A binder for this site on a tetratricopeptide repeat protein from Bacteroidota faces a chemically mixed surface. Its helices display aliphatic and aromatic side chains among amides, hydroxyls and charges of both signs, so covering the greasy parts risks taking water away from polar groups without offering them a new partner. A structure prediction model supplies every structure and binding outcome here, and none is measured.

Target sequence: MKSSIQILALTALQLMFIHSFAQDWQYYDSLSVQNQLNNEWDAAIENAEKALQLVEEKFGVNDTTYANACYVLGLIYRKIGDYKLAKEYYSKTKVIRENLLGKENHSYAEICNGLALLN

Starting minibinder, 71 residues: SERARIKEKLIAILALPMEDREEALNELEDEFEDLVDDDDDDDDDDDDDDIIKDAFYTLYFRVADYKRQKQ

The binder meets the site mainly through helices 1 and 3. Mutations are always in the binder, and target residues are marked as such. Each design is made from and compared with the reference, the best design so far, which at first is the starting sequence.

Problem 1. K7 grazes target L37 and N39, R21 hydrogen-bonds to target S30, D50 forms a salt bridge with target K79, and D65 hydrogen-bonds to target N68. What follows from K7L, R21K, D50N and D65P together?

Solution. The combination is predicted to be severely damaging and is dropped. No reliable binding arrangement emerges. Proline may disrupt helix 3, and asparagine cannot keep a salt bridge, but neither can be singled out.

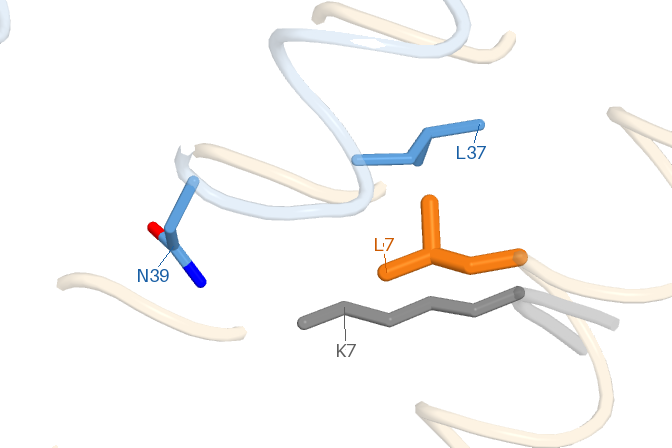
K7L is overlaid on the reference pose near target L37 and N39, with the old side chain gray, the new one orange and target residues blue. The close-ups each come from a single predicted structure, whose polar contacts are dashed; the text counts only contacts that most of the models share.

Problem 2. K9 and A15 have no lasting partner, R21 bonds to target S30, and L59 rests against target V33. How do K9R, A15D, R21K and L59M fare?

Solution. They are predicted to be tolerated, and the reference stays. K21 only brushes target S30, M59 still covers target V33, and T58 picks up target V72. The hydrogen bond from position 21 seems dispensable in this setting.

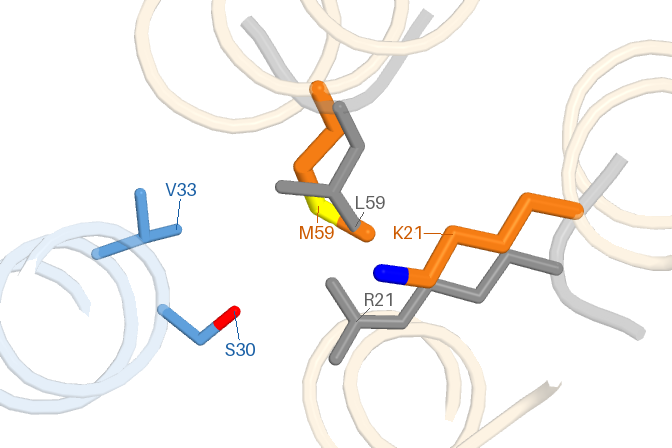
L59M and R21K are shown with target S30 and V33.

Problem 3. L59 makes a nonpolar contact with target V33. What does L59Q do alone?

Solution. It is expected to help, and this design becomes the reference. Q59 hardly reaches target V33, and L14 loses target Q34, but K7, I51 and T58 now lie against target L37, Q36 and Y71, respectively. The benefit may come from a small resettling of the binder, since the contact at 59 does not explain it.

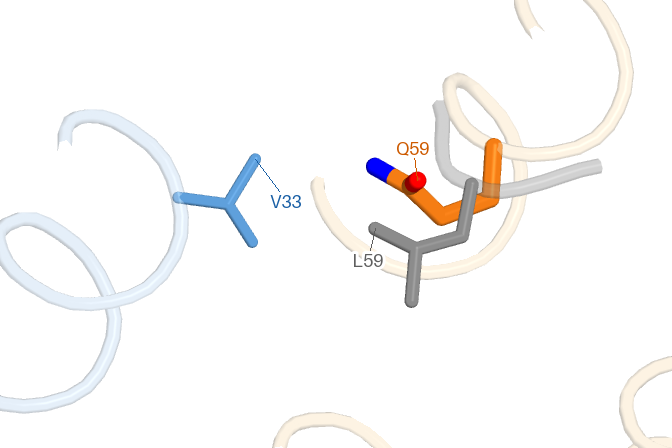
L59Q is shown beside target V33.

Problem 4. Q59 skims target V33, while E8, D34 and D38 have no regular contact. What comes of E8A, D34E, D38E and Q59I?

Solution. The predicted effect is neutral, so none is kept. I59 restores packing on target V33, while I51, T58 and F61 lose their contacts with target Q36, Y71 and N68, respectively. Gains and losses may cancel, and closer packing at 59 brings no evident reward.

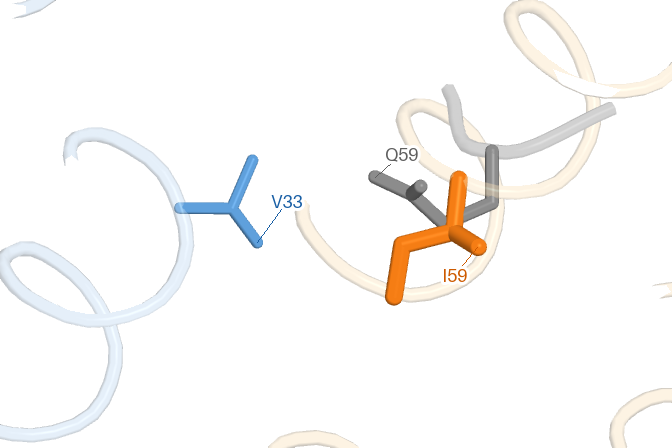
Q59I is shown next to target V33.

Problem 5. I11 lies against target Q34 and L37. How does I11V compare?

Solution. Valine is predicted to be tolerated, without displacing the reference. One carbon shorter, it keeps target Q34 but no longer reaches target L37. Other binder residues also cover that leucine, which probably cushions the loss.

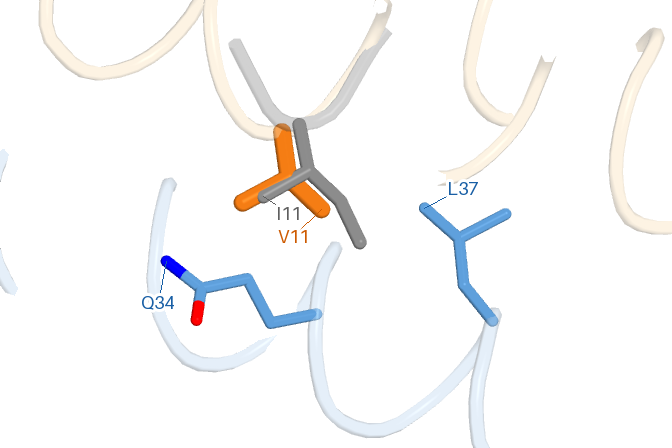
I11V is shown with target Q34 and L37.

Problem 6. M18, in helix 2, lightly touches target Q26. What is the effect of M18S?

Solution. Little change is expected, and the reference stands. The serine hydroxyl hydrogen-bonds to target Q26. Other hydrogen bonds appear, including Q59 to target D29, while those from D65 and Q69 to target T64 and T65 disappear. This looks like an even exchange of polar contacts.

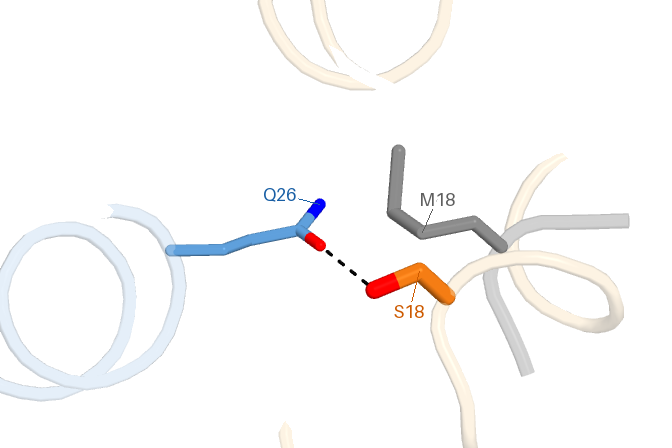
M18S is shown near target Q26.

Problem 7. The ring of F61 sits against target N68 and Y71. What happens with F61M?

Solution. Methionine is predicted to be advantageous and is carried forward. It keeps both partners. L14 regains target Q34, R21 bonds to target S30 and R62 meets target A69, although I11 loses target L37 and two hydrogen bonds near the end of helix 3 go. A flexible nonpolar chain may fit this spot more easily than a rigid ring.

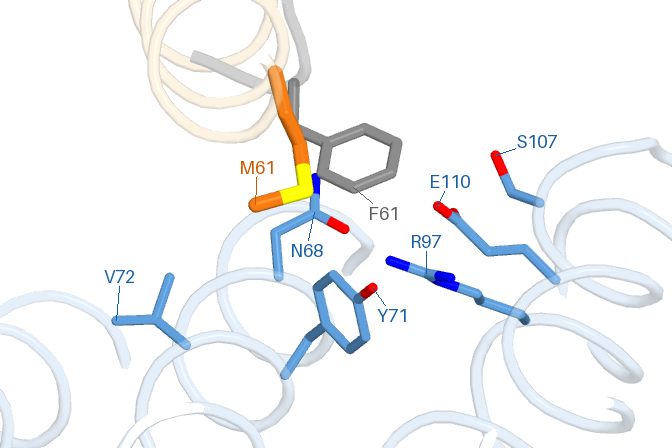
F61M is shown among target residues including N68, Y71 and V72.

Problem 8. T58 only grazes target Y71 and L75, and D47 and K70 have no stable partner. Where do D47A, T58I and K70Q lead?

Solution. Together they are expected to help, and all three enter the reference. I58 nestles against target V33, V72 and L75, while Y57 gains packing on target Y71 and a hydrogen bond to target E110. Isoleucine keeps threonine's branched shape but is larger and wholly nonpolar, a good match for three aliphatic neighbors. It is the likeliest contributor, though it is not tested alone.

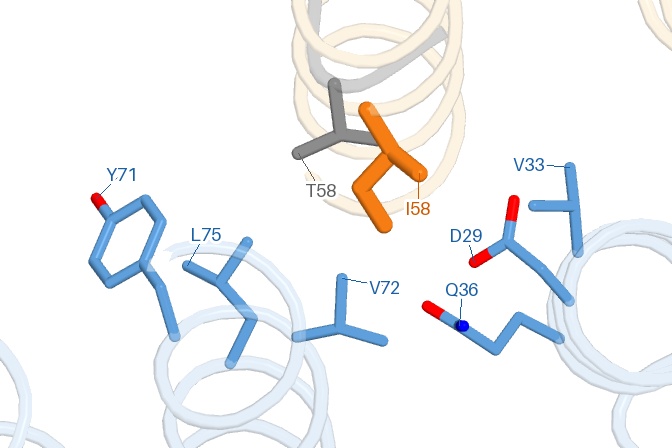
T58I is shown with nearby target residues, including V33, V72 and L75.

Problem 9. Y57 contacts target Y71 and E110, and Q59 brushes target V33. D65 touches target T65 and bonds to target N68, while Q69 lies on target F59 and bonds to target T65. What do Y57K, Q59M, D65E and Q69L do?

Solution. The set is predicted to be advantageous and becomes the reference. K57 keeps target Y71 without the bond to target E110, and M59 packs against target V33. E65 hydrogen-bonds to both target T65 and N68, and L69 rests on target F59. Glutamate's extra reach and leucine's affinity for an aromatic surface may suit this end of the site, but the credit cannot be divided.

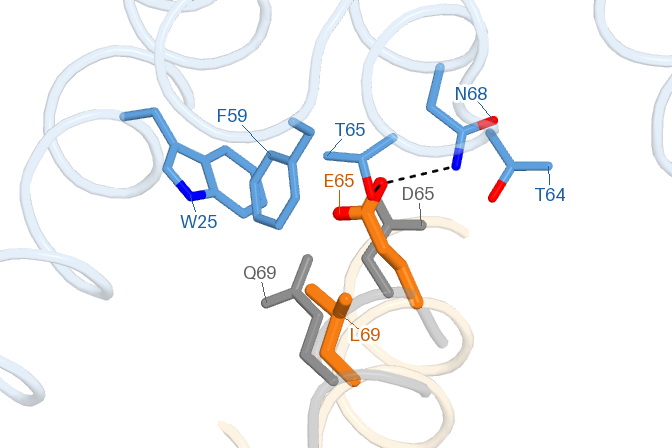
D65E and Q69L are shown with target W25, F59, T64, T65 and N68.

Problem 10. K7 lies along target L37 and bonds to its backbone, and I11 touches target Q34 and L37. D50 pairs with target R78 and K79, and M61 contacts target N68 and Y71. How do K7I, I11L, D50N and M61K fare?

Solution. They are expected to hurt badly, and the reference is retained. The binder finds no dependable pose. The mutations remove a side-chain hydrogen-bond donor at 7 and a negative charge at 50, and put a charge on a packing position at 61. Any of these could matter.

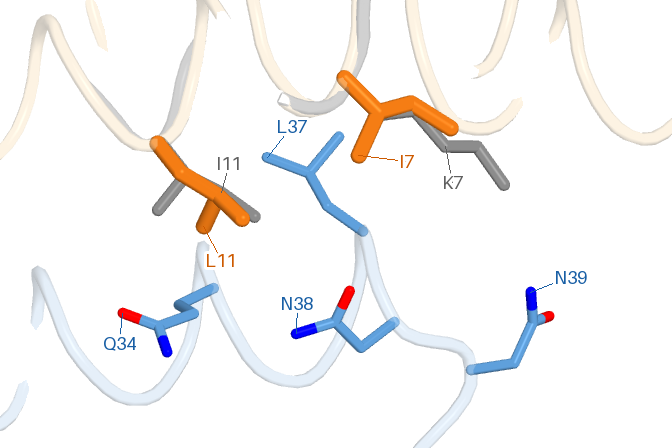
I11L and K7I are overlaid on the reference pose near target Q34, L37, N38 and N39.

Problem 11. R21 skims target S30, I51 sits against target L37, W41 and K79, M59 covers target V33, and E65 bonds to target T65 and N68. What results from R21L, I51K, M59F and E65D?

Solution. Heavy damage is predicted, so all four are discarded. The binder shifts, with L21 meeting target M16 and F59 meeting target L13 and F17, outside the original site. K51 bonds to target N39 and the target L37 backbone but leaves target W41 and K79, and D65 keeps its bond to target N68. Lysine may be repelled by target K79, while the new greasy side chains may favor a competing surface.

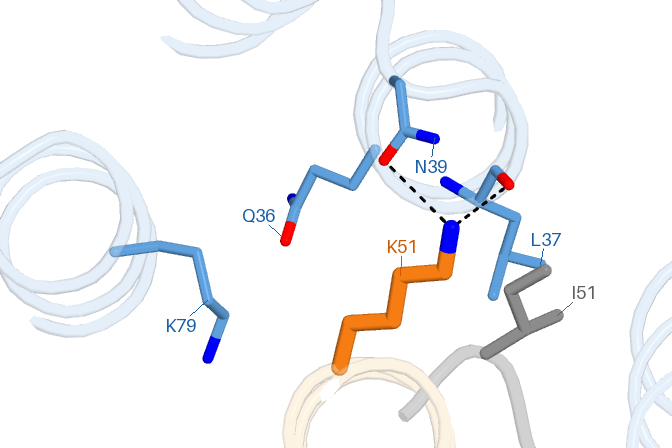
I51K is shown with target Q36, L37, N39 and K79, with the old binder overlaid on the new pose.

Problem 12. R5, in helix 1, has no persistent contact with the target. What does R5A do?

Solution. It is predicted to be tolerated and is not adopted. A5 has no partner either, so the charge here seems to contribute little.

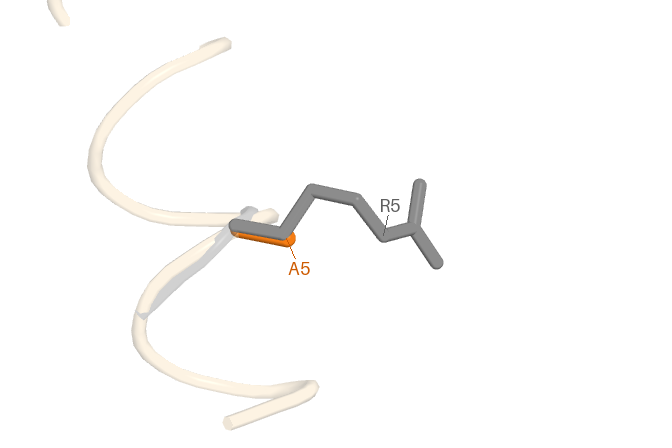
R5A is shown, with no target residue close enough to draw.

Problem 13. A15 also makes no regular contact. How does A15G compare?

Solution. The expected effect is negligible, leaving the reference in place. G15 likewise stays clear of the target. Glycine generally weakens helices, but no such cost is apparent here.

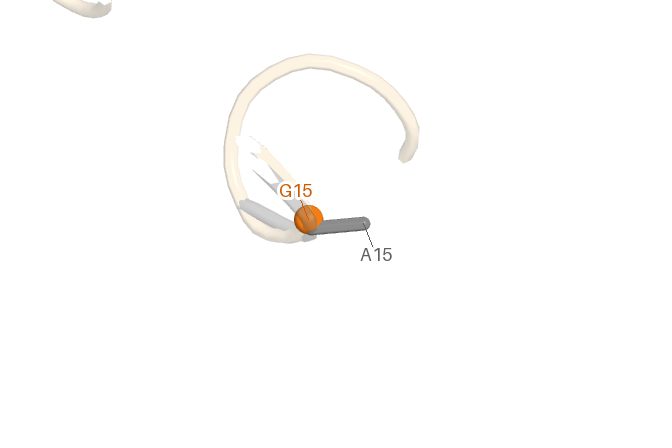
A15G is shown without target residues, as none lies nearby.

Problem 14. D50 pairs with target R78 and K79, and R62 lies on target W25 and forms a salt bridge with target D29. E65 bonds to target T65 and N68, and Y66 grazes target Q26. What follows from D50Q, R62E, E65W and Y66F?

Solution. This design is predicted to be damaging and is set aside. Q50 still touches target K79 but forms no salt bridge. E62 bonds to target S30, yet brings its negative charge close to target D29. W65 trades hydrogen bonds for packing on target W25, Q26, F59 and T65, and F66 has no steady partner. Lost charge pairing and new repulsion plausibly outweigh the broader packing.

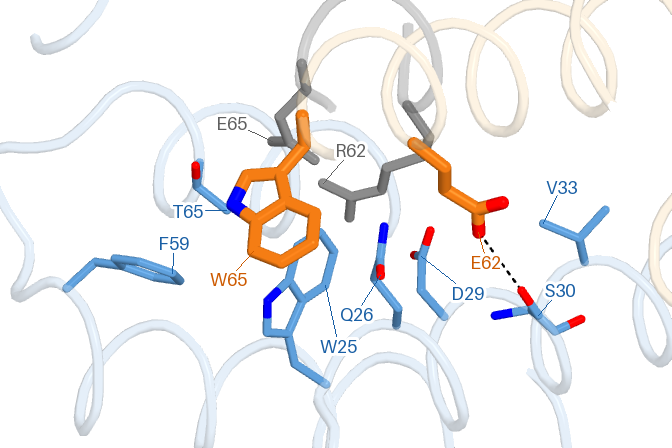
E65W and R62E are shown among target residues including W25, D29, S30, F59 and T65.

Problem 15. I51 contacts target L37, W41 and K79. What happens with I51T?

Solution. Threonine is predicted to be tolerated, and the reference keeps isoleucine. T51 holds on to target L37, loses target W41 and hydrogen-bonds to target K79, while D54 loses its salt bridge to that lysine. A branched side chain offering both a methyl and a hydroxyl seems to fit this border between nonpolar and charged surface.

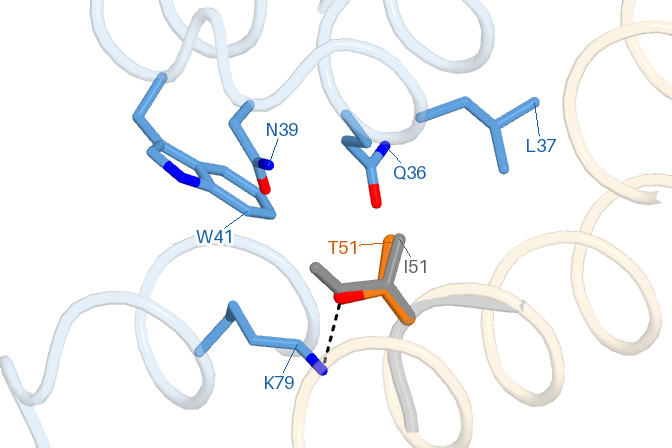
I51T is shown with target Q36, L37, N39, W41 and K79.

Problem 16. E8 has no lasting partner, I51 touches target L37, W41 and K79, and Y66 brushes target Q26. How do E8Q, I51T and Y66S fare together?

Solution. No real difference is expected, and none is carried forward. T51 again packs against target L37 and bonds to target K79. Q8 and S66 make no stable contact, which probably explains why the result resembles I51T alone.

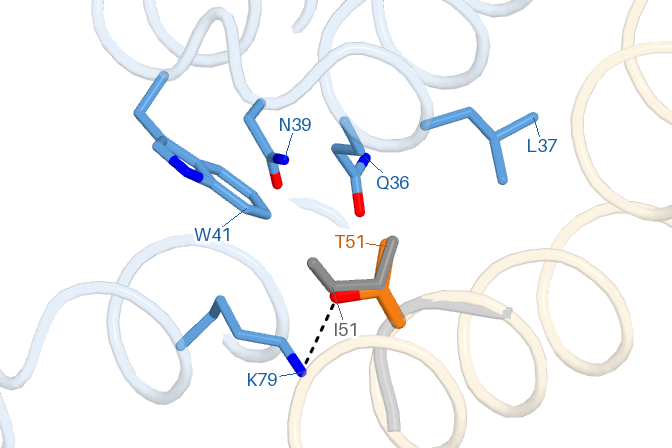
I51T is shown in this combination, near target L37, W41 and K79.

Problem 17. K7 holds target L37, and L14 lies across target S30, V33 and Q34. I58 contacts target V33, V72 and L75, and R62 contacts target W25 and D29. What comes of K7E, L14S, I58K and R62N?

Solution. They are predicted to be severely damaging and are rejected. No trustworthy complex is obtained. Two nonpolar side chains around target V33 become polar or charged, and the salt bridge to target D29 becomes impossible. Several supports probably fail at once, though their shares are unknown.

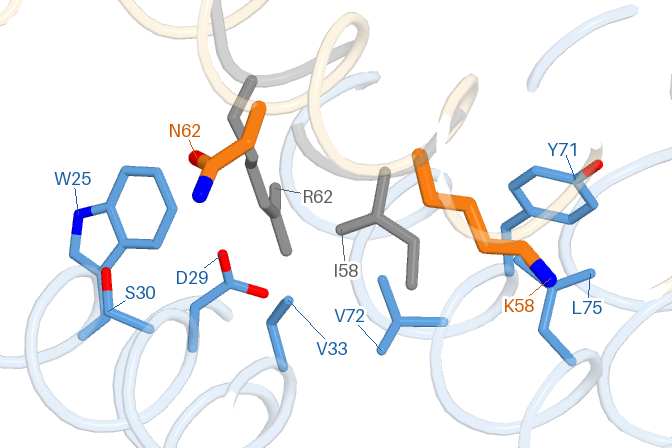
R62N and I58K are overlaid on the reference pose, with target residues including W25, D29, V33, V72 and L75.

Problem 18. Y66 makes only a glancing contact with target Q26. What does Y66S do alone?

Solution. The mutation is predicted to be tolerated, and the reference is unchanged. S66 has no consistent partner, suggesting that the tyrosine ring adds little.

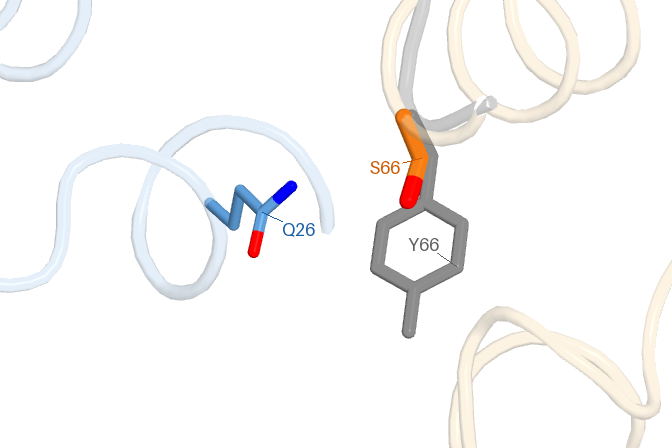
Y66S is shown beside target Q26.

The best design overall is the one from Problem 9, which is predicted to be far better than the start and has a confidently modelled interface. It carries D47A, Y57K, T58I, L59M, F61M, D65E, Q69L and K70Q.

Final sequence: SERARIKEKLIAILALPMEDREEALNELEDEFEDLVDDDDDDDDDDADDDIIKDAFKIMYMRVAEYKRLQQ

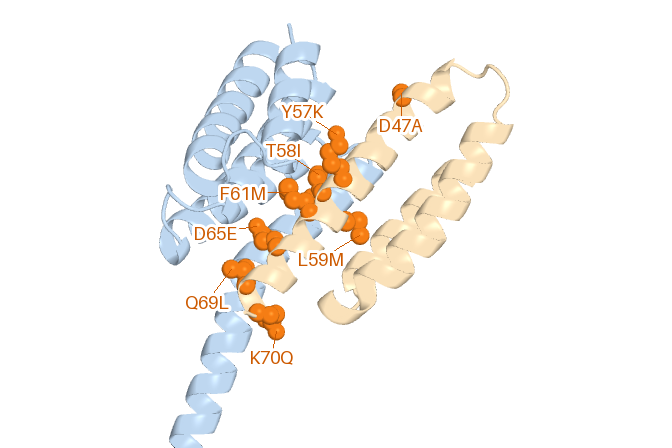
The final complex is shown with the target pale blue, the binder pale orange and side chains that differ from the start as orange spheres.

For this target, the predictions favor a nonpolar center with matched polar groups around it. Binder L10, I11, I51 and A55 cover target L37, L14 and M59 cover target V33, and I58 spans target V33, V72 and L75. Methionine is preferred to phenylalanine at 61, against target N68 and Y71. There is some latitude: valine serves at 11 and threonine at 51, and position 59 accepts glutamine as well as several nonpolar side chains. Positions 5, 15 and 66 appear to matter little.

Around that center, the favored design places acids at 50 and 54 opposite target R78 and K79, arginine at 62 opposite target D29, and lysine at 7 by the target L37 backbone. Glutamate at 65 bonds to target T65 and N68, and leucine at 69 meets target F59. The predictions argue against removing or reversing these charges, putting lysine at 51, 58 or 61, making position 14 small and polar, placing proline in helix 3, or combining leucine at 21 with phenylalanine at 59. Each of these warnings comes from grouped mutations, so it identifies a likely hazard whose individual cost is unknown.